Tuning a nanobody against shikimate kinase

The target is shikimate kinase from Eubacteriales: MKNIVLVGFMGSGKTTIGRLLSSAFTLDFLDTDALIEEKEQVSISDIFKYKGESYFRQSETNVLKSLLDEEKHSIILSTGGGMVLKDENVKLMKEIGMVIYLSASPQTIALRLENDTTRPLLEGKDKLEFITKLLEDRQKFYKNAADYIIHTDDKSLEEIIKEVEGIYEKTNGN

The starting binder is a nanobody: QVQLQESGGGLVQAGGSLRLSCAASGNNFSFEDVGWYRQAPGKEREFVAAIFRAGITAYADSVKGRFTISRDNAKNTVYLQMNSLKPEDTAVYYCASRLFYYWGQGTQVTVSS

This is the structural model for those sequences.
């Protein structure tokens, strides 16, 4: 099975859809943030606080390099929202597998993040404005990284699985 | 370790202007997501404005048209230009980077009637 790499904005469904695709296609689900935390033995938050963002961004690149060096196969890799902001990471992700951008509208993302208290910037009546502008700022990076785009608005998880099946058929022939 | 330092606060009459600055040490501040937040006494911290990595900006509805966020990459500094200040803009203003991972210590803005 060709590897799948998921990119997309926070609230795009990468973890939920990634786990469902893992079951549907018998792929091992991996998450780059979880892999970094396992390697560093501290939380992402502590890495930012005590080692800084540059260190974290290098850790993201190093995880991708490790997966390539280990020749990982039959995986679905969920990536952090900032992974696509570094061109080296985009190149590495494309070497790892098919890069799929899970796209969602600002309205869908805002609804999915309605109960998410881990991101104070996303609270209050200005939440939709913030998400809309941040997504506008990020969208070119996700599109640049992606081999395929799946628009997730108003689709069931079964419909998304069928779209991925179609992508596999195109990539692997009939 | 990234440290953020706000400056430019003070006392100003209603209708006046101030420019806040947020400077970073320890890292390249350029191309970071940076936001301004404020907290009035007895209230929760609230969003004011943000400038994102590609230069897109966002503003709280209460400050649109009066406040402008900008970045000077050469000086590694983000600014908040606050015009037409109102007493309700009185608060401690905080700079934050990386969507809440790094916070400054705040600068007081007081708008008198």
């Amino acid at each position: 099975m060709k590897n799948i790499v998921l990119v997309g904005f926070m609230g795009s469904g990468k973890t939920t859809i990634g786990r469902l695709l893992s079951s549907a296609f018998t792929l091992d689900f991996l998450d780059t943030d979880a892999l970094i935390e396992e390697k560093e033995q501290v939380s992402i938050s502590d890495i930012f606080k005590y080692k800084g963002e540059s260190y974290f961004r290098q850790s993201e690149t190093n995880v991708l390099k490790s997966l390539l060096d280990e020749e990982k196969h039959s995986i679905i890799l969920s990536t952090g929202g900032g992974m696509v902001l570094k061109d080296e990471n985009v190149k590495l992700m494309k070497e790892i597998g098919m890069v799929i951008y899970l796209s969602a509208s600002p309205q869908t993302i805002a609804l999915r993040l309605e109960n998410d208290t881990t991101r104070p910037l996303l609270e209050g009546k200005d939440k939709l404005e913030f998400i809309t502008k941040l997504l506008e700022d990020r969208q070119k990076f996700y599109k640049n990284a992606a081999d395929y785009i799946i628009h997730t608005d108003d689709k069931s998880l079964e419909e998304i699985i069928k779209e991925v099946e179609g992508i596999y058929e195109k990539t692997n022939g009939n | 370790q990234v440290q953020l330092q706000e400056s430019g606060g003070g006392l100003v009459q209603a209708g006046g202007s101030l420019r806040l600055s947020c400077a970073a040490s320890g890292n390249n501040f350029s191309f970071e997501d940076v936001g301004w937040y404020r907290q009035a006494p007895g209230k929760e911290r609230e969003f004011v404005a943000a400038i994102f990595r590609a230069g897109i900006t966002a503003y709280a509805d209460s400050v649109k048209g009066r406040f402008t966020i900008s970045r000077d990459n050469a000086k590694n500094t983000v600014y908040l230009q606050m015009n037409s200040l109102k007493p309700e803009d009185t608060a401690v203003y905080y700079c934050a980077s990386r969507l809440f991972y790094y916070w400054g210590q705040g600068t007081q803005v007081t708008v008198s009637s």

The site is mostly helical. It includes target F48, E53 and R57, a stretch from E129 to F141, nearby L85, and a loop carrying R119 and L121. Nothing here comes from an experiment: structures and binding effects alike are model predictions. Numbering runs sequentially along each chain, and each variant changes the binder from the best design so far.

1. Q: In CDR2, I56 rests on target K133, E136 and D137; in CDR3, Y101 rests on target S45 and F48. Does I56R with Y101D favor binding or disfavor it? A: It strongly disfavors predicted binding. No reliable pose emerges. Both changes put charge where a side chain was packing, and either could be responsible.

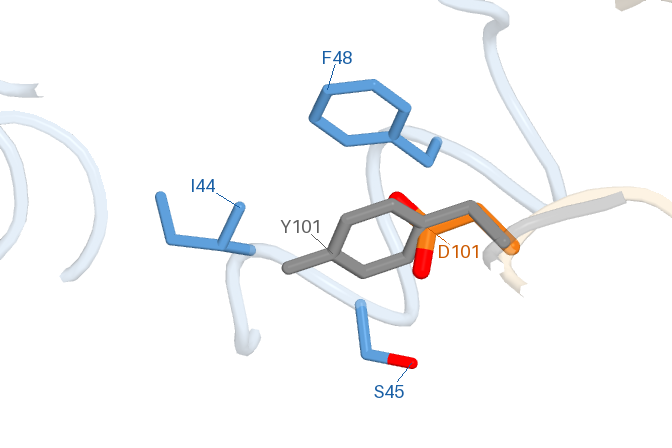
Y101D overlaid on the earlier pose near target I44, S45 and F48, with the old side chain gray, the new one orange and target residues blue. Each close-up shows one of several predicted models, with close polar atoms joined by dashes; some don't hold up in repeat predictions, and the text doesn't count them.

2. Q: CDR2's R53 leans on target L85. Is R53N enhancing, neutral or detrimental? A: Detrimental to predicted affinity. N53 only grazes target L85, D137, R138 and F141, and binder F100 loses target R119. Asparagine is probably too short and polar to pack here.

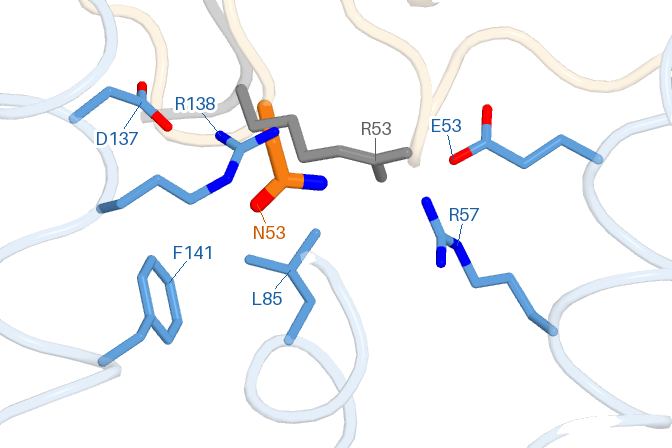
R53N near target L85, D137, R138 and F141.

3. Q: CDR2's T57 skims target K133, while CDR3's R98 lies on target F48 and forms a salt bridge with E53. Is binding stronger or weaker with T57P and R98G? A: Much weaker in the model, with no dependable pose. Proline may distort the backbone, but this pair cannot separate the two changes.

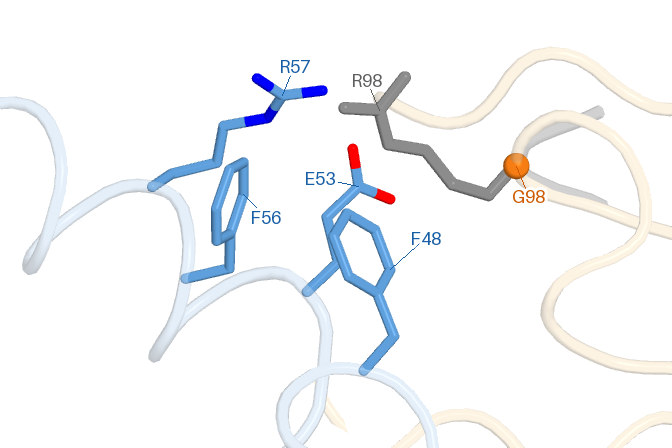
R98G overlaid on the earlier pose near target F48, E53 and R57.

4. Q: CDR1's S30 makes no lasting contact, and R98 pairs with target E53 while sitting near target R57. Is S30V with R98G an upgrade? A: Yes, a predicted upgrade, and both changes stay. V30 remains unengaged, G98 just brushes target F48 and E53, and binder L99 loses target F130. Relieving repulsion from target R57 may offset the lost salt bridge, though neither change is isolated. The result also points to proline as the previous variant's problem.

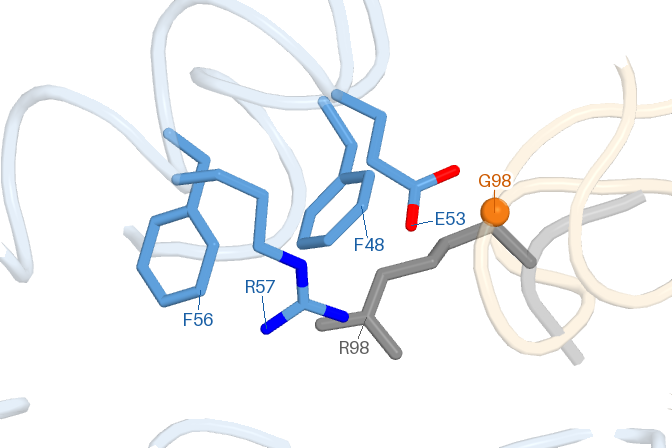
R98G near target F48, E53 and R57.

5. Q: CDR1's F29 has no steady partner. True or false: F29D would favor binding? A: False; predicted binding is about the same, and the change is set aside. D29 hydrogen-bonds to target S54 and binder F47 picks up target D126. An exposed hydrogen bond may earn little because water competes for it.

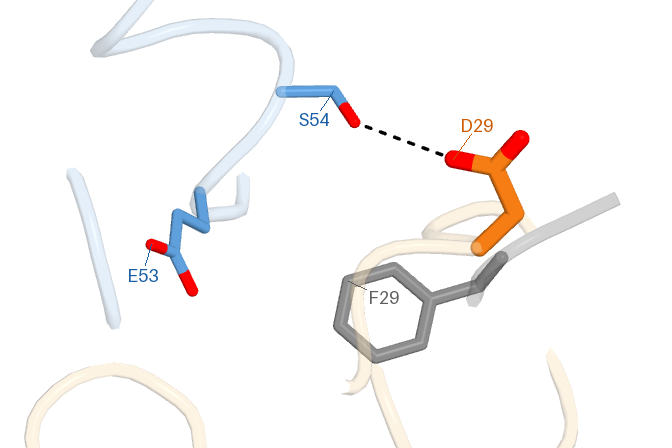
F29D beside target E53 and S54.

6. Q: R53 packs against target L85 and hydrogen-bonds to its backbone. Y101 touches target S45, F48 and R119, hydrogen-bonding to the last. Does R53W with Y101G favor binding or disfavor it? A: The model strongly disfavors it. W53 reaches target L85 and F141, and its backbone bonds to D137, but G101 only skims target P120. Losing the tyrosine's packing is a plausible cause, though tryptophan could also be too bulky.

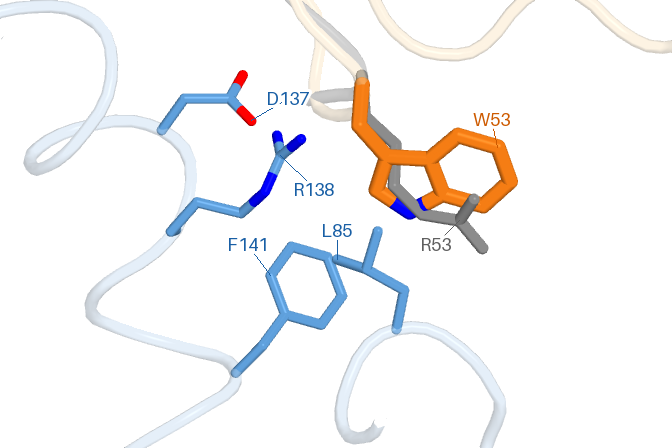
R53W among target L85, D137, R138 and F141.

7. Q: CDR1's E32 sits near the similarly charged target E53, and CDR3's Y102 grazes target K49. How would you classify E32R with Y102W? A: Highly detrimental, by prediction. R32 forms a salt bridge with target E53 but approaches the positive R57, and W102 settles on target F48 and G52. One repulsion may simply replace another, though the contacts hardly explain so large a drop.

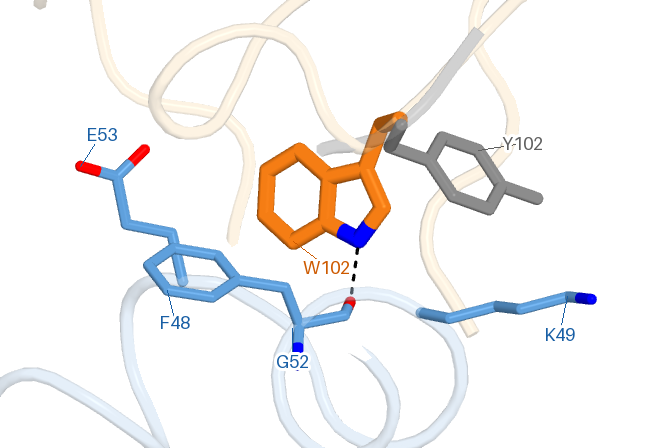
Y102W near target F48, K49, G52 and E53.

8. Q: The backbone of CDR2's G55 hydrogen-bonds to target D137, and Y101 touches target S45, F48 and R119. Stronger or weaker with G55Y and Y101R? A: Far weaker, the model says, and it finds no trustworthy pose. The turn may need glycine's flexibility, or arginine may be unwelcome near target R119.

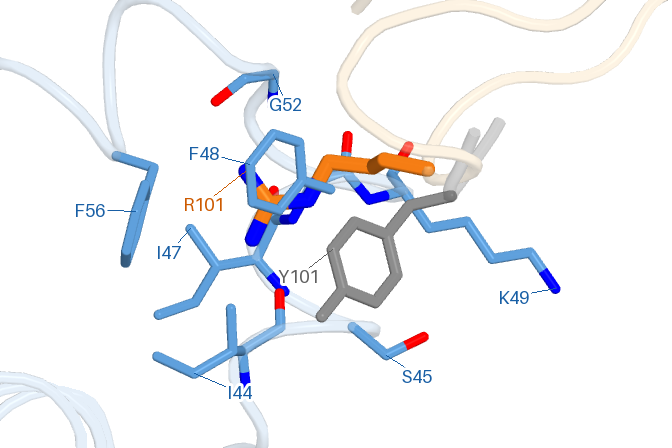
Y101R overlaid on the earlier pose near target S45, F48 and K49.

9. Q: CDR1's D33 forms a salt bridge with target R138, close to D137, and CDR3's F100 rests on target F130. Is D33R with F100L an upgrade? A: No, it's a large predicted downgrade, without a settled pose. Turning the salt bridge into a meeting of positive charges is the likelier culprit, though the leucine may contribute.

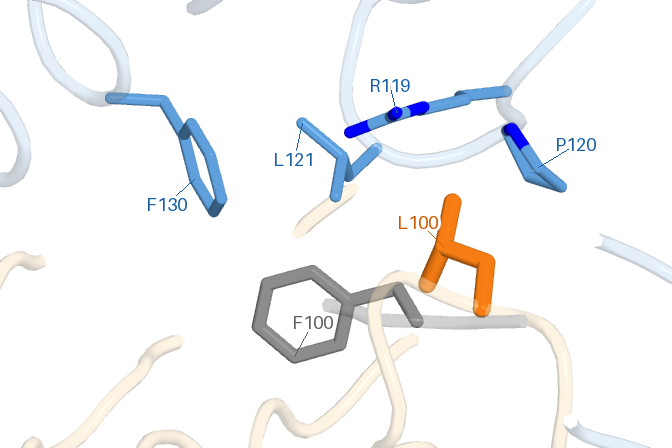
F100L overlaid on the earlier pose near target R119, L121 and F130.

10. Q: T57 skims target K133, and F100 rests on target F130. True or false: T57N with F100E would favor binding? A: False; computed binding barely moves, so neither is kept. N57 still skims target K133, E100 lies against target L121, and binder R53 gains a backbone bond to target D137. The ring at 100 seems dispensable, at least in this pairing.

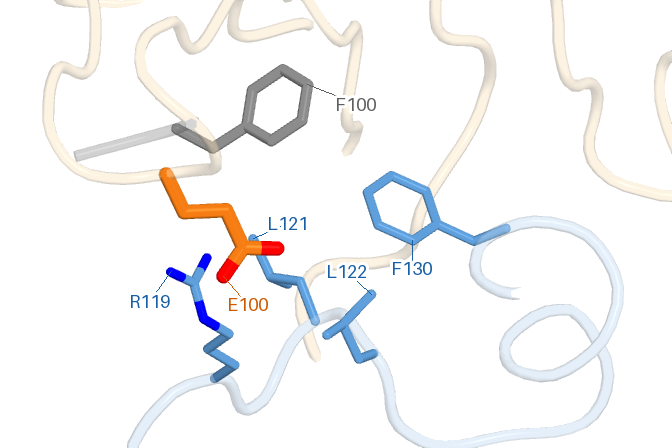
F100E near target R119, L121 and F130.

11. Q: F29 still has no steady partner. Does F29K favor binding or disfavor it? A: It sharply disfavors modelled binding, leaving no reliable pose. Since aspartate was tolerated, lysine's length or positive charge may be at fault, but no contacts explain it.

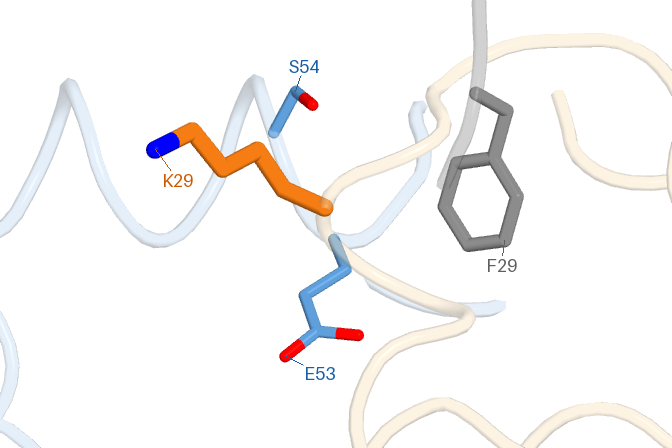
F29K overlaid on the earlier pose beside target E53 and S54.

12. Q: CDR2's F52 nestles against target F130, K133, L134 and D137, and F100 also touches F130. Is F52P with F100M enhancing, neutral or detrimental? A: Severely detrimental in the prediction. The binder adopts a different pose, with P52 on target L20 and M100 on target R112. Since position 100 has tolerated glutamate, losing F52 probably matters more.

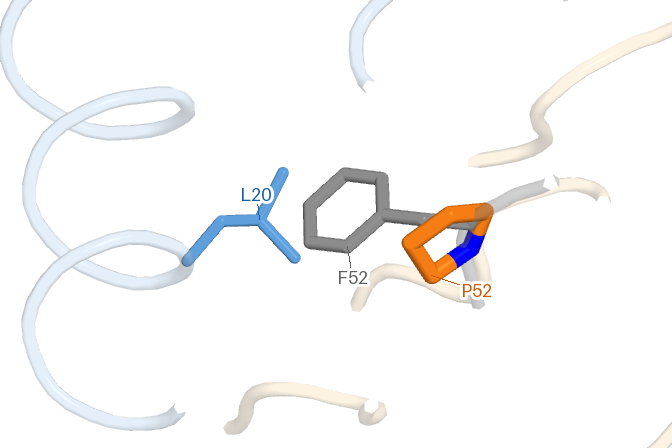
F52P near target L20, with the old binder overlaid on the new pose.

13. Q: R53 lies against target L85 and bonds to its backbone. Is binding stronger or weaker with R53F? A: Stronger, as modelled, and the change is kept. F53 packs against target L85 and F141, and its backbone bonds to D137. Binder E32 also gains a salt bridge with target R57, and binder F47 reaches target D126. A phenyl ring likely suits this nonpolar patch better than a charged or short polar side chain.

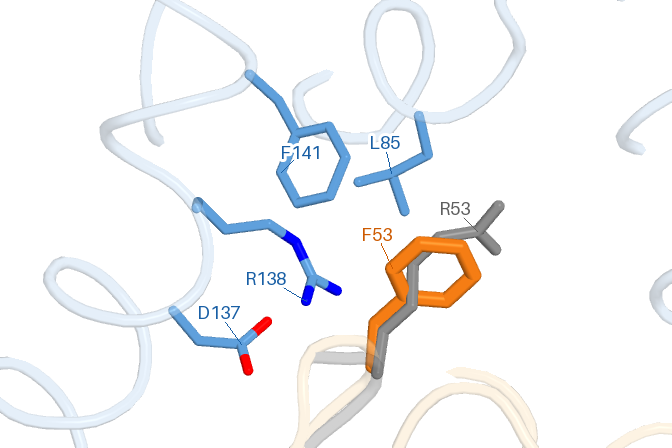
R53F among target L85, D137, R138 and F141.

14. Q: T57 makes only glancing contact with target K133. Is T57V an upgrade? A: No, it's a sideways move in the model, and threonine stays. V57 touches just as lightly. Binder A50 and W103 gain target F130 and P120 respectively, while binder D61 loses its bond to target D126. This side chain seems peripheral.

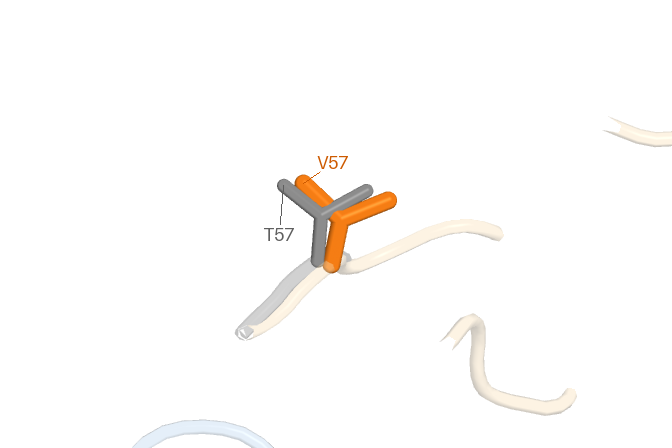
T57V, with no target residue close enough to draw.

15. Q: F52 sits against target F130, K133, L134 and D137. True or false: F52L would favor binding? A: False; predicted binding falls steeply. L52 keeps the other partners but loses target F130, and framework F47 slips off target F130 and D126 toward K125. Being hydrophobic is apparently not enough: the ring's reach and flat shape seem to hold this area together.

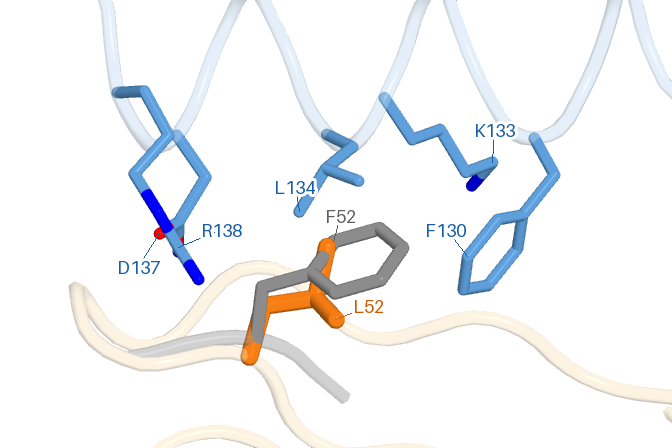
F52L near target F130, K133, L134 and D137.

16. Q: F29 is unengaged, and E32 lies against target E53 and R57, repelled by one and salt-bridged to the other. Does F29D with E32Y favor binding or disfavor it? A: It favors predicted binding, and both changes stay. D29 packs against target G52 and E53, bonding to S54 and to the backbone of E53 and S54. Y32 spreads across target E53, R57 and L85, with a backbone bond to E53. An uncharged ring can plausibly cover opposite charges without repelling either. F29D alone was neutral on an earlier design, suggesting that tyrosine or the pairing matters.

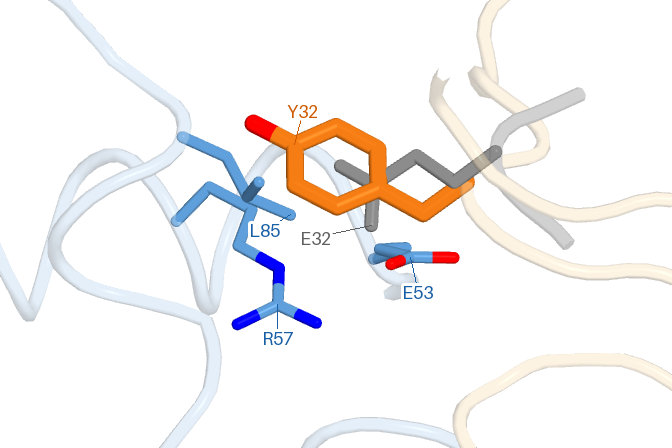
E32Y against target E53, R57 and L85.

17. Q: CDR2's A58 touches target K133, and Y101 rests on target S45 and F48. How would you classify A58E with Y101H? A: Detrimental to computed affinity, so both are dropped. E58 contacts target E129, F130 and K133, but it and binder D61 now sit near E129's negative charge. H101 keeps target S45 and loses F48. Charge crowding, lost ring packing or both could be responsible.

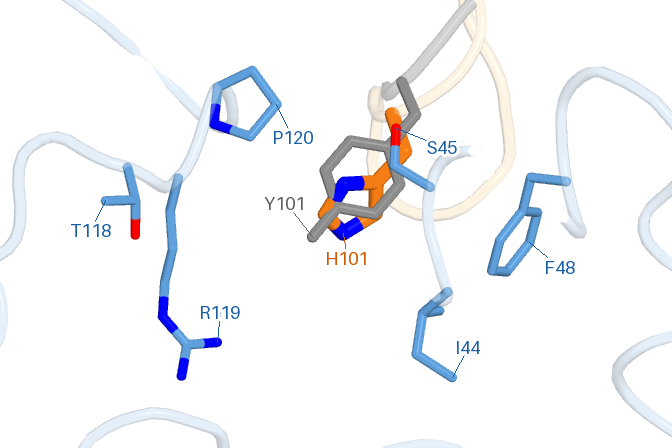
Y101H near target S45, F48 and R119.

The best design overall is variant 16, carrying F29D, S30V, E32Y, R53F and R98G. It has a confidently modelled interface and is predicted to bind far better than the start: QVQLQESGGGLVQAGGSLRLSCAASGNNDVFYDVGWYRQAPGKEREFVAAIFFAGITAYADSVKGRFTISRDNAKNTVYLQMNSLKPEDTAVYYCASGLFYYWGQGTQVTVSS

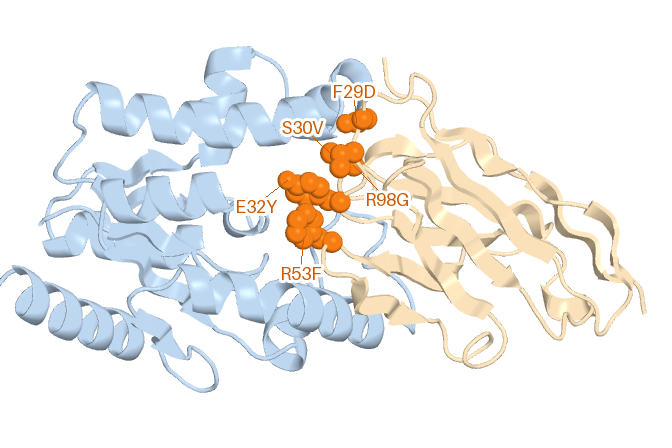
The final complex, with the target pale blue, the binder pale orange and side chains that differ from the start as orange spheres.

So what does this target want? The predictions favor aromatic rings at several binder positions. The clearest evidence is for F52, against target F130 and L134, and F53, against target L85 and F141. Y32 covers target E53 and R57, and Y101 rests on target S45 and F48. Every variant replacing Y101 fares worse, though always alongside another change.

Polar contacts surround those rings. The binder backbone from 53 to 56 bonds to target D137, binder D33 pairs with target R138, binder K64 pairs with target E129, and binder D29 bonds around target S54. Binder positions 57 and 100 allow some variety, and 98 can do without its arginine.

The predictions argue against shrinking F52, or placing asparagine at 53 or lysine at 29. Less directly, they warn against proline in CDR2, bulk at 55, arginine at 32 or 33, and extra negative charge near target E129.